Target, a bacterial ribonuclease P protein component: MVPAQNRLKGAKEIKLLFEKGRGAFGILCGIKYRKNNLKISRFAFVVGLKVSKSAVKRNTAKRRLREAVRKHIKETKPGLDVAIIAKQAIIEAKFDQIEKDVVGLFKKIGLL

Starting nanobody: EVQLVESGGGLVQAGGSLRLFCAASGFIFRNINFAWLRQAPGKRREWVALIDWDGSTYYADSVKDRFTISRDNAKNTVSLQMNSLKPEDTAIYFCARLFLESPDLWGQGTQVTVSS

Predicted complex (target, then binder):
Amino acid sequence: MVPAQNRLKGAKEIKLLFEKGRGAFGILCGIKYRKNNLKISRFAFVVGLKVSKSAVKRNTAKRRLREAVRKHIKETKPGLDVAIIAKQAIIEAKFDQIEKDVVGLFKKIGLL
Amino acid sequence: EVQLVESGGGLVQAGGSLRLFCAASGFIFRNINFAWLRQAPGKRREWVALIDWDGSTYYADSVKDRFTISRDNAKNTVSLQMNSLKPEDTAIYFCARLFLESPDLWGQGTQVTVSS
């Protein structure tokens, strides 16, 4: 699990990411991100119905994205709010592919 | 001022085509997902097509291969090309802005009427 201090939970704050944030795209997920004024970075995970109609598959994808972030969280730079948004291709991907996509995106936006 | 304005509706013969437009203002267009929904008389509003901020598109089965949703990030417009129209496509068509797959803004709608 991502540490509690690193969880982005507020609906208003997540909406600001979608409305005002910058974006980057990977093969398996995309990200939206925005500066915060905190000493940490915070993460939200979005897996919509368009990714899979199966709640089990969506929950699995969400857990795998959380784990990919958790493995690298101590190396992340502070000061960003980040939403990680699954694409449909994530459903059939291996964890190593998901982790590689997440890390690549984090490097692209300067978080790693 | 945040708004969506639909246009391009009208009366068309079955088998014909129409192109709907949705003009967006008051927010950062390129960041946002959009959908077209429709409401026929006496029926509930139903989704028709969706376009994500990355350009990915999704369609209801009833319109797949006949309708095409597109976006122009330079002009802040969403379009719906409707081909091979059927009388059952008769409805008010609404453009919607989406947040987490739910509409949080839509316009007044534009009427499409398909005569047999």
């Amino acid at each position: 699990m991502v540490p509690a201090q690193n969880r982005l939970k507020g609906a208003k704050e997540i909406k600001l990411l979608f409305e005002k944030g910058r974006g980057a795209f990977g093969i398996l997920c995309g990200i939206k991100y925005r500066k915060n004024n905190l000493k940490i970075s915070r993460f939200a995970f979005v897996v919509g119905l368009k990714v899979s109609k199966s709640a089990v598959k969506r929950n699995t994808a969400k857990r795998r994205l959380r784990e990919a972030v958790r493995k690298h969280i101590k190396e992340t730079k502070p000061g960003l709010d980040v939403a990680i948004i699954a694409k449909q291709a994530i459903i059939e991907a291996k964890f190593d592919q998901i982790e590689k996509d997440v890390v690549g995106l984090f490097k692209k936006i300067g978080l790693l | 001022e945040v708004q969506l304005v639909e246009s391009g509706g009208g009366l068309v013969q079955a088998g014909g085509s129409l192109r709907l437009f949705c003009a967006a203002s008051g927010f950062i267009f390129r960041n946002i997902n959009f959908a077209w929904l429709r409401q026929a008389p006496g029926k509930r509003r139903e989704w028709v097509a969706l376009i994500d901020w990355d350009g990915s598109t999704y369609y209801a089965d009833s319109v797949k291969d006949r309708f095409t949703i597109s976006r122009d990030n330079a002009k802040n417009t969403v379009s719906l090309q409707m081909n091979s129209l059927k009388p059952e496509d008769t409805a008010i068509y609404f453009c919607a802005r989406l947040f987490l797959e739910s509409p949080d803004l839509w316009g007044q709608g534009t009427q499409v009427t398909v005569s047999s």

The site includes a target helix bearing K15, F18 and E19, strands bearing F25 and K32, and the target's L49, K50 and K87. Target residues are labelled as such below, and all others belong to the nanobody, whose binding loops are CDR1, CDR2 and CDR3. Numbering is sequential along each chain.

Every structure and binding effect here is predicted by computer rather than measured. Each trial mutates the best design so far, the incumbent.

## Trial 1

Q: E101 in CDR3 rests against target G48 and L49 and hydrogen-bonds to the backbone of target L49 and K50. What does E101->P do?

A: Predicted binding is weaker, and the starting design stays. The model cannot place the variant reliably. Proline cannot make those side-chain hydrogen bonds and may also distort the loop.

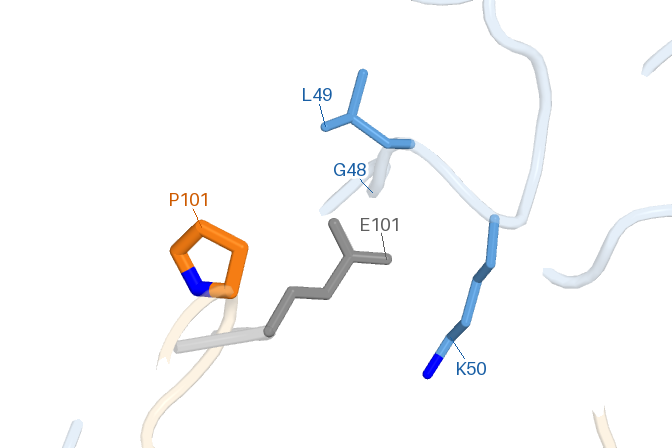
E101->P overlaid on the earlier pose, with the old side chain gray, the new one orange and target G48, L49 and K50 blue. Throughout, dashed lines are the polar contacts of just the one model drawn; the discussion ignores those that don't recur across predictions.

## Trial 2

Q: I32 in CDR1 touches target E19, while F99 in CDR3 lies against target I14, K15 and F18. What follows from I32->F with F99->Y?

A: Predicted affinity is much higher, making this the incumbent. F32 covers target F18 as well as E19. Y99 leaves target I14, keeps the other contacts and hydrogen-bonds to the backbone of target K15. N31 shifts a hydrogen bond from target E19 to F18, and R97 loses its salt bridge to target E19. Fuller aromatic packing and the new bond probably outweigh that loss, though neither mutation can be credited alone.

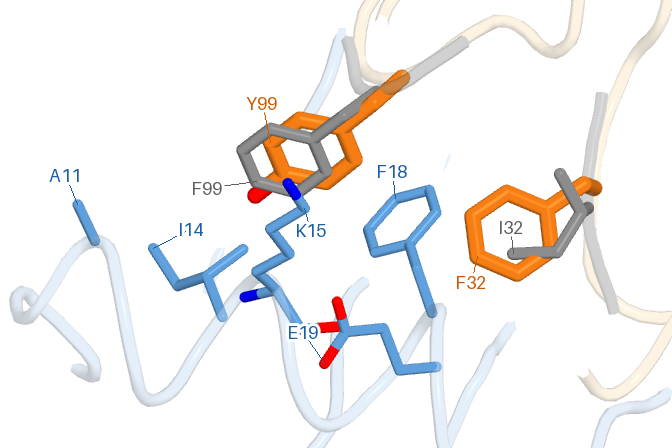
I32->F and F99->Y beside target I14, K15, F18 and E19.

## Trial 3

Q: N31 in CDR1 hydrogen-bonds to the backbone of target F18 and G21, and its own backbone bonds to target K32. Y58 in CDR2 leans on target K50. How do N31->L and Y58->H fare?

A: They are expected to hurt badly and are dropped. No dependable complex emerges. Leucine lacks asparagine's hydrogen-bonding amide, a plausible cause, although H58 may contribute.

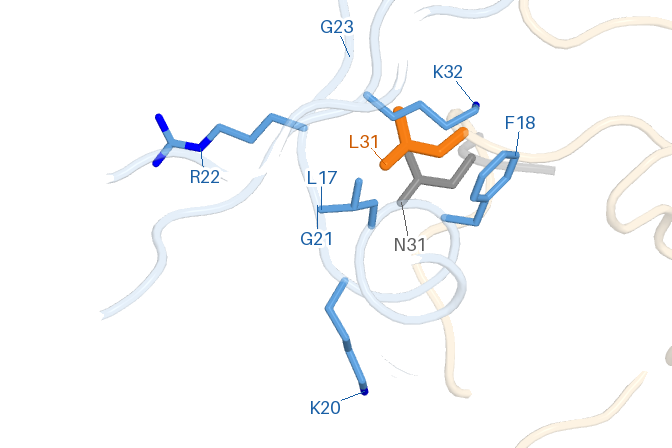
N31->L near target F18, G21 and K32.

## Trial 4

Q: I28 in CDR1 contacts target K20, and Y99 sits on target K15 and F18. What about I28->P with Y99->W?

A: By the model, binding is far less likely, so the incumbent stands. The variant's placement is uncertain. Tryptophan removes the hydroxyl suited to bonding with the target backbone, and proline may bend CDR1 out of shape.

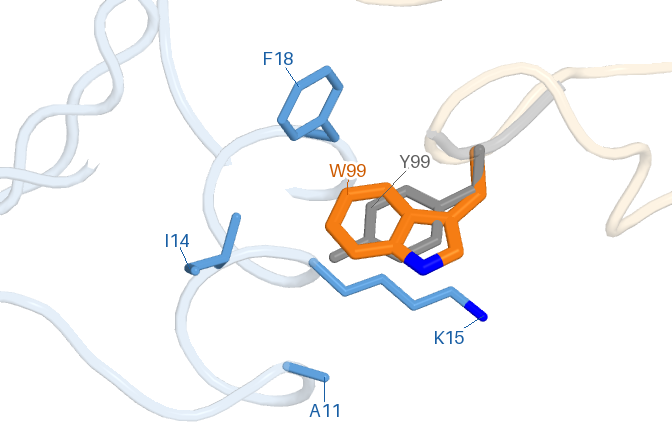
Y99->W beside target I14, K15 and F18.

## Trial 5

Q: N31 bonds to the backbone of target F18 and G21, whereas L50 in CDR2 has no lasting target contact. What comes of N31->D and L50->A?

A: Predicted binding is much weaker, and both are discarded. The model settles on no clear arrangement. Aspartate has asparagine's shape but cannot donate hydrogen bonds to backbone carbonyls. Shrinking L50 could also remove support within the nanobody.

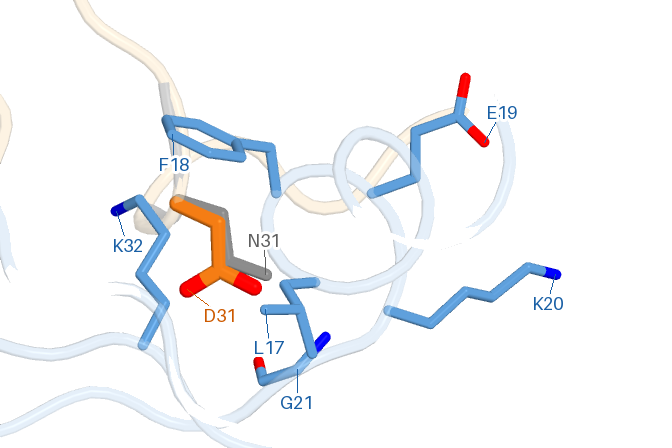
N31->D overlaid on the earlier pose, near target F18, G21 and K32.

## Trial 6

Q: I28 touches target K20, and D54 in CDR2 meets target F25 and forms a salt bridge with target K87. What happens with I28->T and D54->E?

A: Predicted binding is stronger, and this becomes the incumbent. T28 hydrogen-bonds to the backbone of target E19 through both its side chain and its backbone, while E54 keeps the aspartate's contacts. R97 regains its bridge to target E19, and D52 loses its bridge to target K50. Threonine's hydroxyl and glutamate's reach may both help.

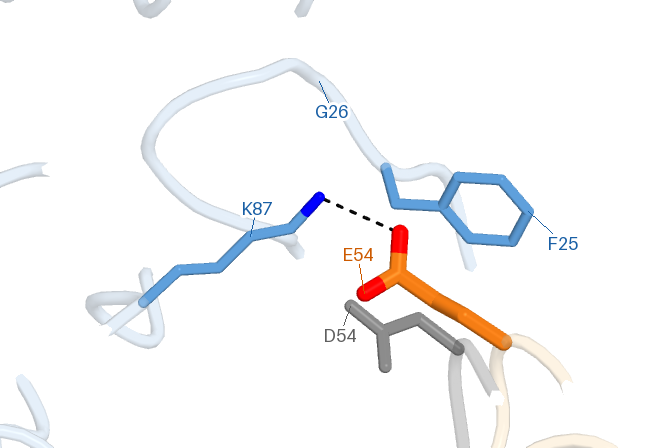
D54->E beside target F25 and K87.

## Trial 7

Q: G26 in CDR1 grazes target K20, and W53 in CDR2 spreads over target G23, F25 and K32. What do G26->A and W53->I do?

A: Predicted affinity is far lower, so neither is kept. There is no trustworthy pose to inspect. Isoleucine probably cannot cover the strands as a broad ring does, and alanine may restrict the turn at position 26.

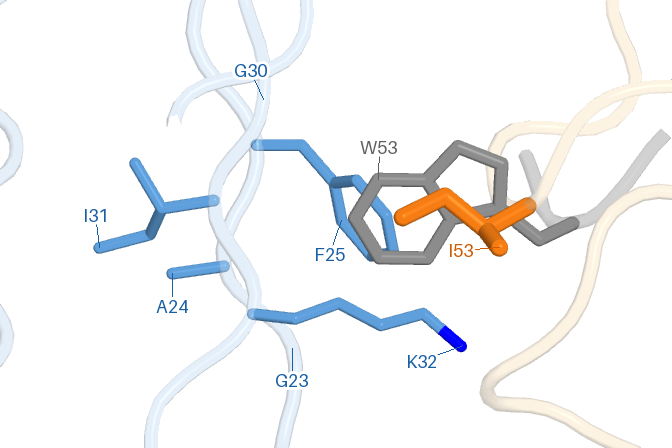
W53->I against target G23, F25 and K32.

## Trial 8

Q: E101 lies along target G48, L49 and K50, bonding to the backbone of the latter two. Does E101->D matter?

A: Predicted binding is about the same, and E101 stays. D101 packs only against target K50 but keeps the hydrogen bonds, suggesting that the carboxylate matters more than chain length.

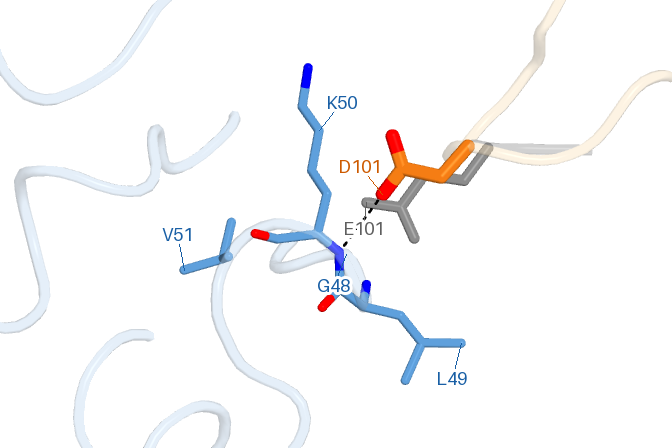
E101->D beside target G48, L49 and K50.

## Trial 9

Q: T57 in CDR2 makes no consistent contact with the target. What does T57->I bring?

A: Predicted affinity hardly moves, leaving the incumbent in place. E54 gains packing against target K87, but I57 stays off the interface, which probably explains the indifference.

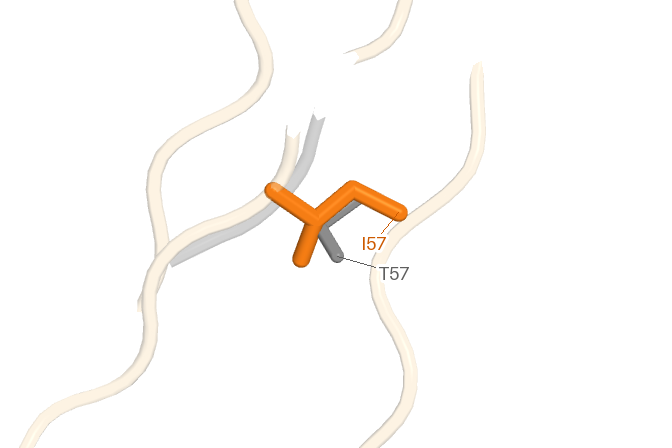
T57->I, with no target residue near enough to draw.

## Trial 10

Q: R30 in CDR1 has no regular target partner. D104 in CDR3 forms a salt bridge with target K15, close to the like charge of target E19. How do R30->Y and D104->S fare?

A: The pair is expected to hurt greatly and is rejected. Neither new residue holds a target contact. The salt bridge disappears, as do the hydrogen bonds from T28 to target E19 and from N31 to target F18. W53 adds contacts with target I31 and I85, apparently too little to offset a looser hold on the helix.

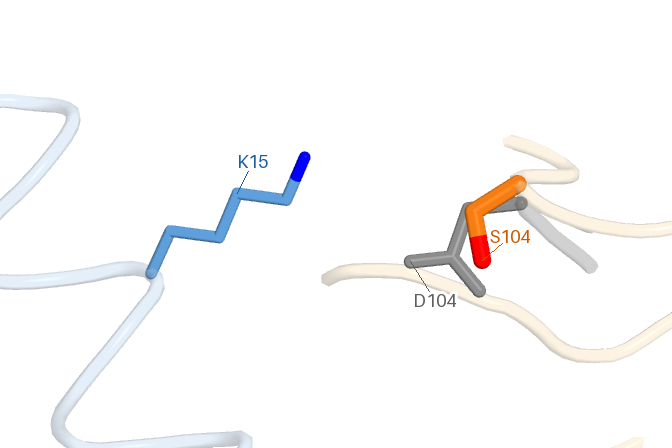
D104->S near target K15.

## Trial 11

Q: R97 in CDR3 pairs with target E19 near the positive target K15, and Y99 engages target K15 and F18. What about R97->F with Y99->H?

A: The model rates binding far less likely, and the incumbent remains. No reliable pose results. Phenylalanine cannot form the salt bridge, and histidine may be too short to replace tyrosine on the helix.

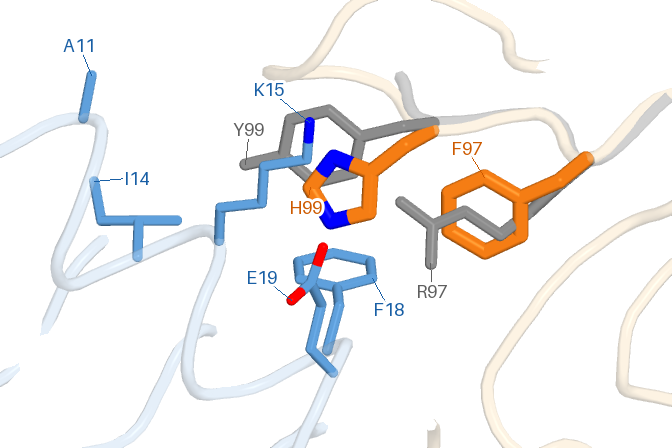
R97->F and Y99->H overlaid on the earlier pose, by target K15, F18 and E19.

## Trial 12

Q: Y58 now only brushes target K50. What is the effect of Y58->K?

A: Predicted affinity is higher, giving a new incumbent. K58 has no persistent target contact, while L100 in CDR3 gains packing against target F18. The benefit may be indirect, as the contacts do not clearly explain it.

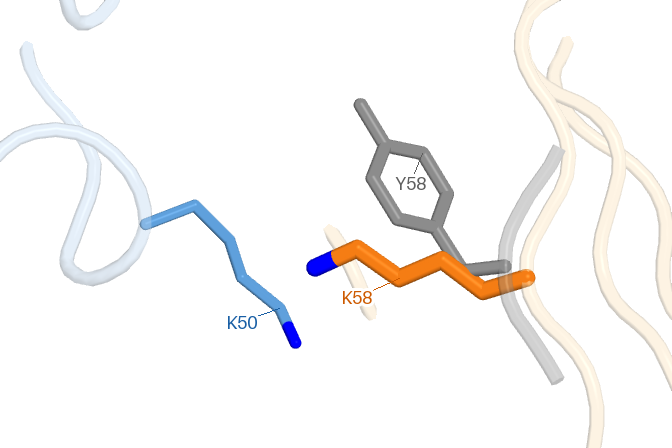
Y58->K near target K50.

## Trial 13

Q: T28 bonds to the backbone of target E19, and F32 covers target F18 and E19. What follows from T28->L and F32->R?

A: Predicted binding is far weaker, so both are set aside. The model finds no convincing fit. Leucine lacks threonine's hydroxyl, and charged, flexible arginine is probably a poor substitute for a ring against target F18.

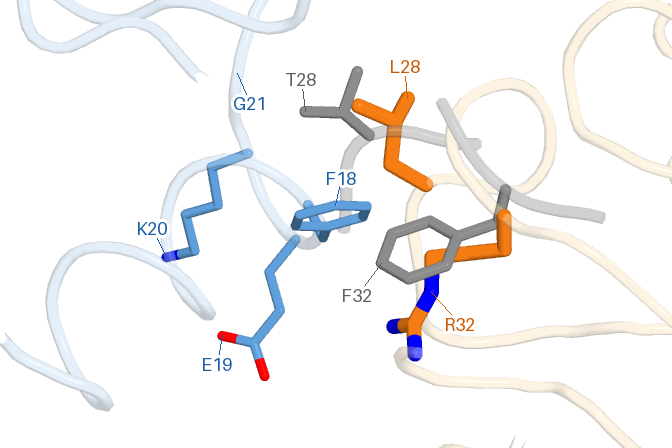
T28->L and F32->R beside target F18, E19 and K20.

## Trial 14

Q: In this incumbent, E101 touches target K50 and bonds to its backbone. What does E101->D do here?

A: Predicted affinity is essentially unchanged, and glutamate is retained. D101 still touches target K50 but loses the hydrogen bond, and L100 slips off target F18. Neither lost contact seems essential in this design.

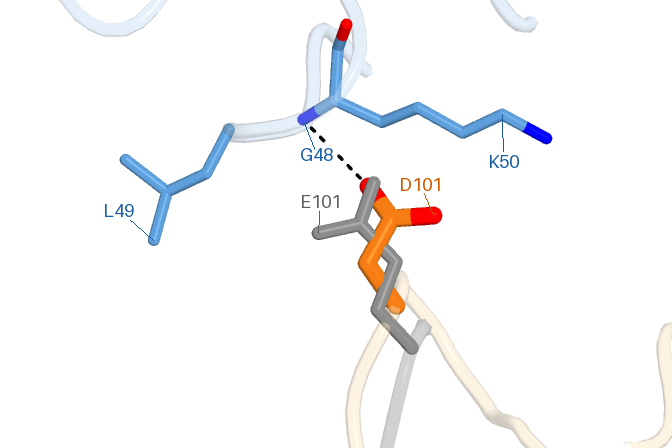
E101->D near target G48, L49 and K50.

## Trial 15

Q: F32 rests on target F18 and E19, and E101 on target K50. What comes of F32->Y with E101->A?

A: Binding is much less likely, by the model, and the incumbent holds. The variant has no well-defined pose. The added hydroxyl may fit poorly against the helix, or removing the acid near target K50 may cost more than shortening it.

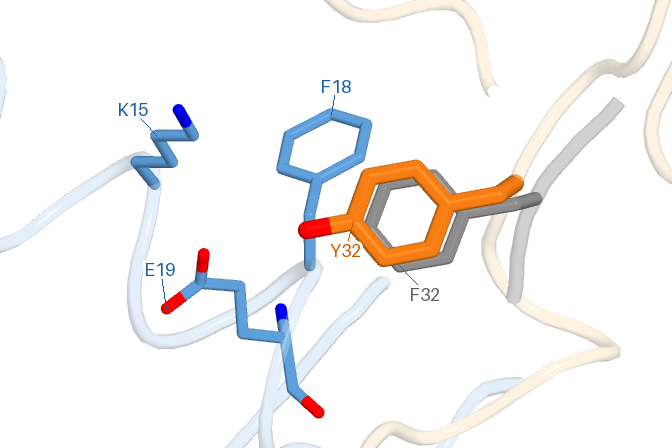
F32->Y beside target K15, F18 and E19.

## Trial 16

Q: T28 and N31 bond to the target backbone at F18, E19 and G21, and N31 also nestles against target F18 and K32. What do T28->Y and N31->Y do?

A: Predicted affinity drops sharply, and neither is carried forward. The model cannot position this variant with confidence. Bulky rings probably cannot reproduce the close backbone bonds of small polar side chains.

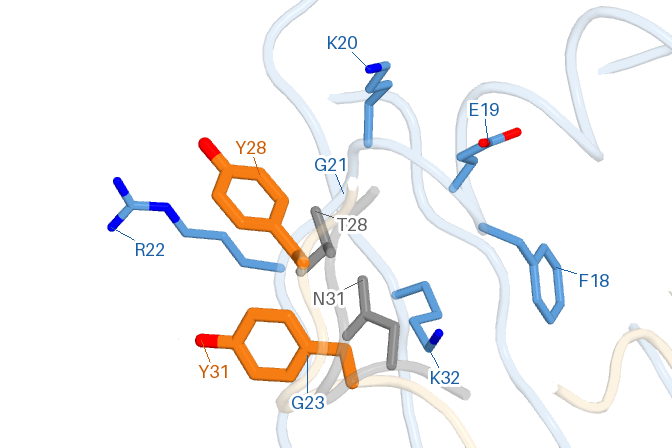
T28->Y and N31->Y near target F18, E19, G21 and K32.

## Trial 17

Q: F27 in CDR1 makes only glancing contact with target E19. Does F27->W change things?

A: Predicted binding stays roughly level, so F27 remains. W27 does settle against target E19, but extra ring contact with this charged residue seems to add little.

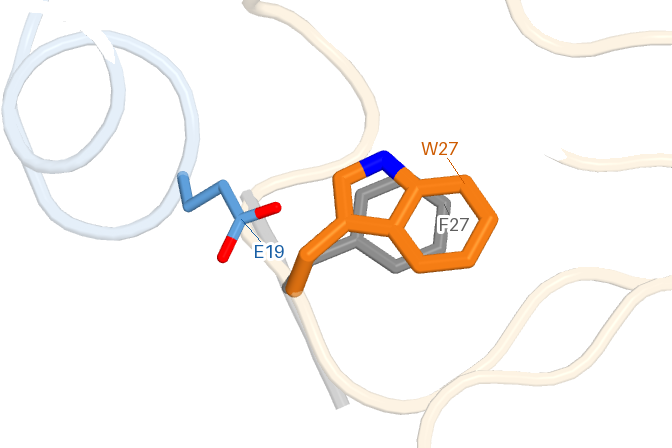
F27->W beside target E19.

## Trial 18

Q: E54 touches target F25 and forms a salt bridge with target K87. What does the reversal E54->D do?

A: It is expected to hurt, and E54 stays. D54 keeps target F25 but loses the bridge, while D52 regains its bridge to target K50 and L100 leaves target F18. Aspartate reaches target K87 in earlier designs, so glutamate's length appears useful in this particular arrangement.

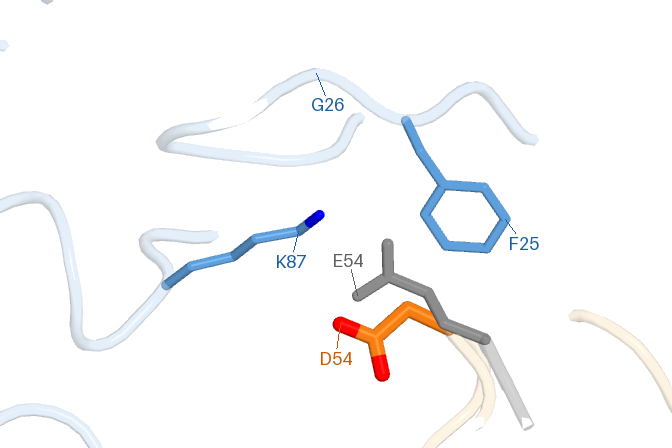
E54->D beside target F25 and K87.

## The resulting design

The best design overall comes from trial 12: EVQLVESGGGLVQAGGSLRLFCAASGFTFRNFNFAWLRQAPGKRREWVALIDWEGSTKYADSVKDRFTISRDNAKNTVSLQMNSLKPEDTAIYFCARLYLESPDLWGQGTQVTVSS

It carries I28->T, I32->F, D54->E, Y58->K and F99->Y. Its interface is modelled with confidence, and its predicted binding is far stronger than the starting nanobody's.

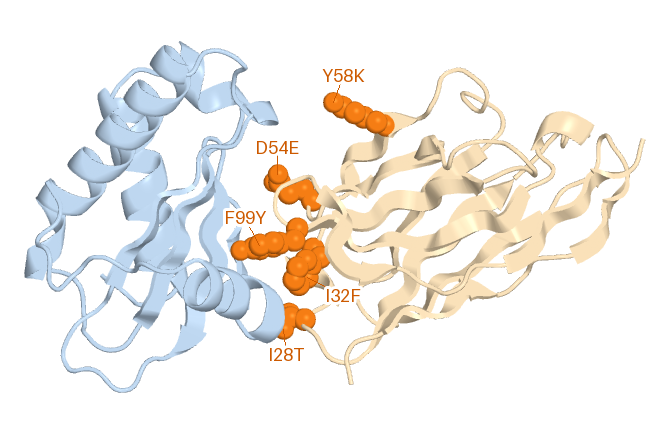
The final complex, with the target pale blue, the nanobody pale orange and the mutated side chains as orange spheres.

## What this target wants

The predictions favor a close hold on the target helix. Small polar T28 and N31 bond to exposed backbone, aromatic F32 and Y99 pack around target F18, and R97 and D104 complement the charges of target E19 and K15. Beyond the helix, they favor a broad ring at 53 over the strands, glutamate at 54 for target K87, and either acid at 101 near target K50. Lysine is preferred to tyrosine at 58, for unclear reasons.

The model disfavors proline at 101 and, in the final setting, aspartate at 54. Other warnings come from paired mutations, so individual blame is uncertain: avoid bulky residues or proline at 28, replacing the amide at 31, exchanging the favored rings at 32, 53 and 99, and removing the charges at 97, 101 and 104. Added hydrophobic bulk at 27 or 57 brings no predicted gain.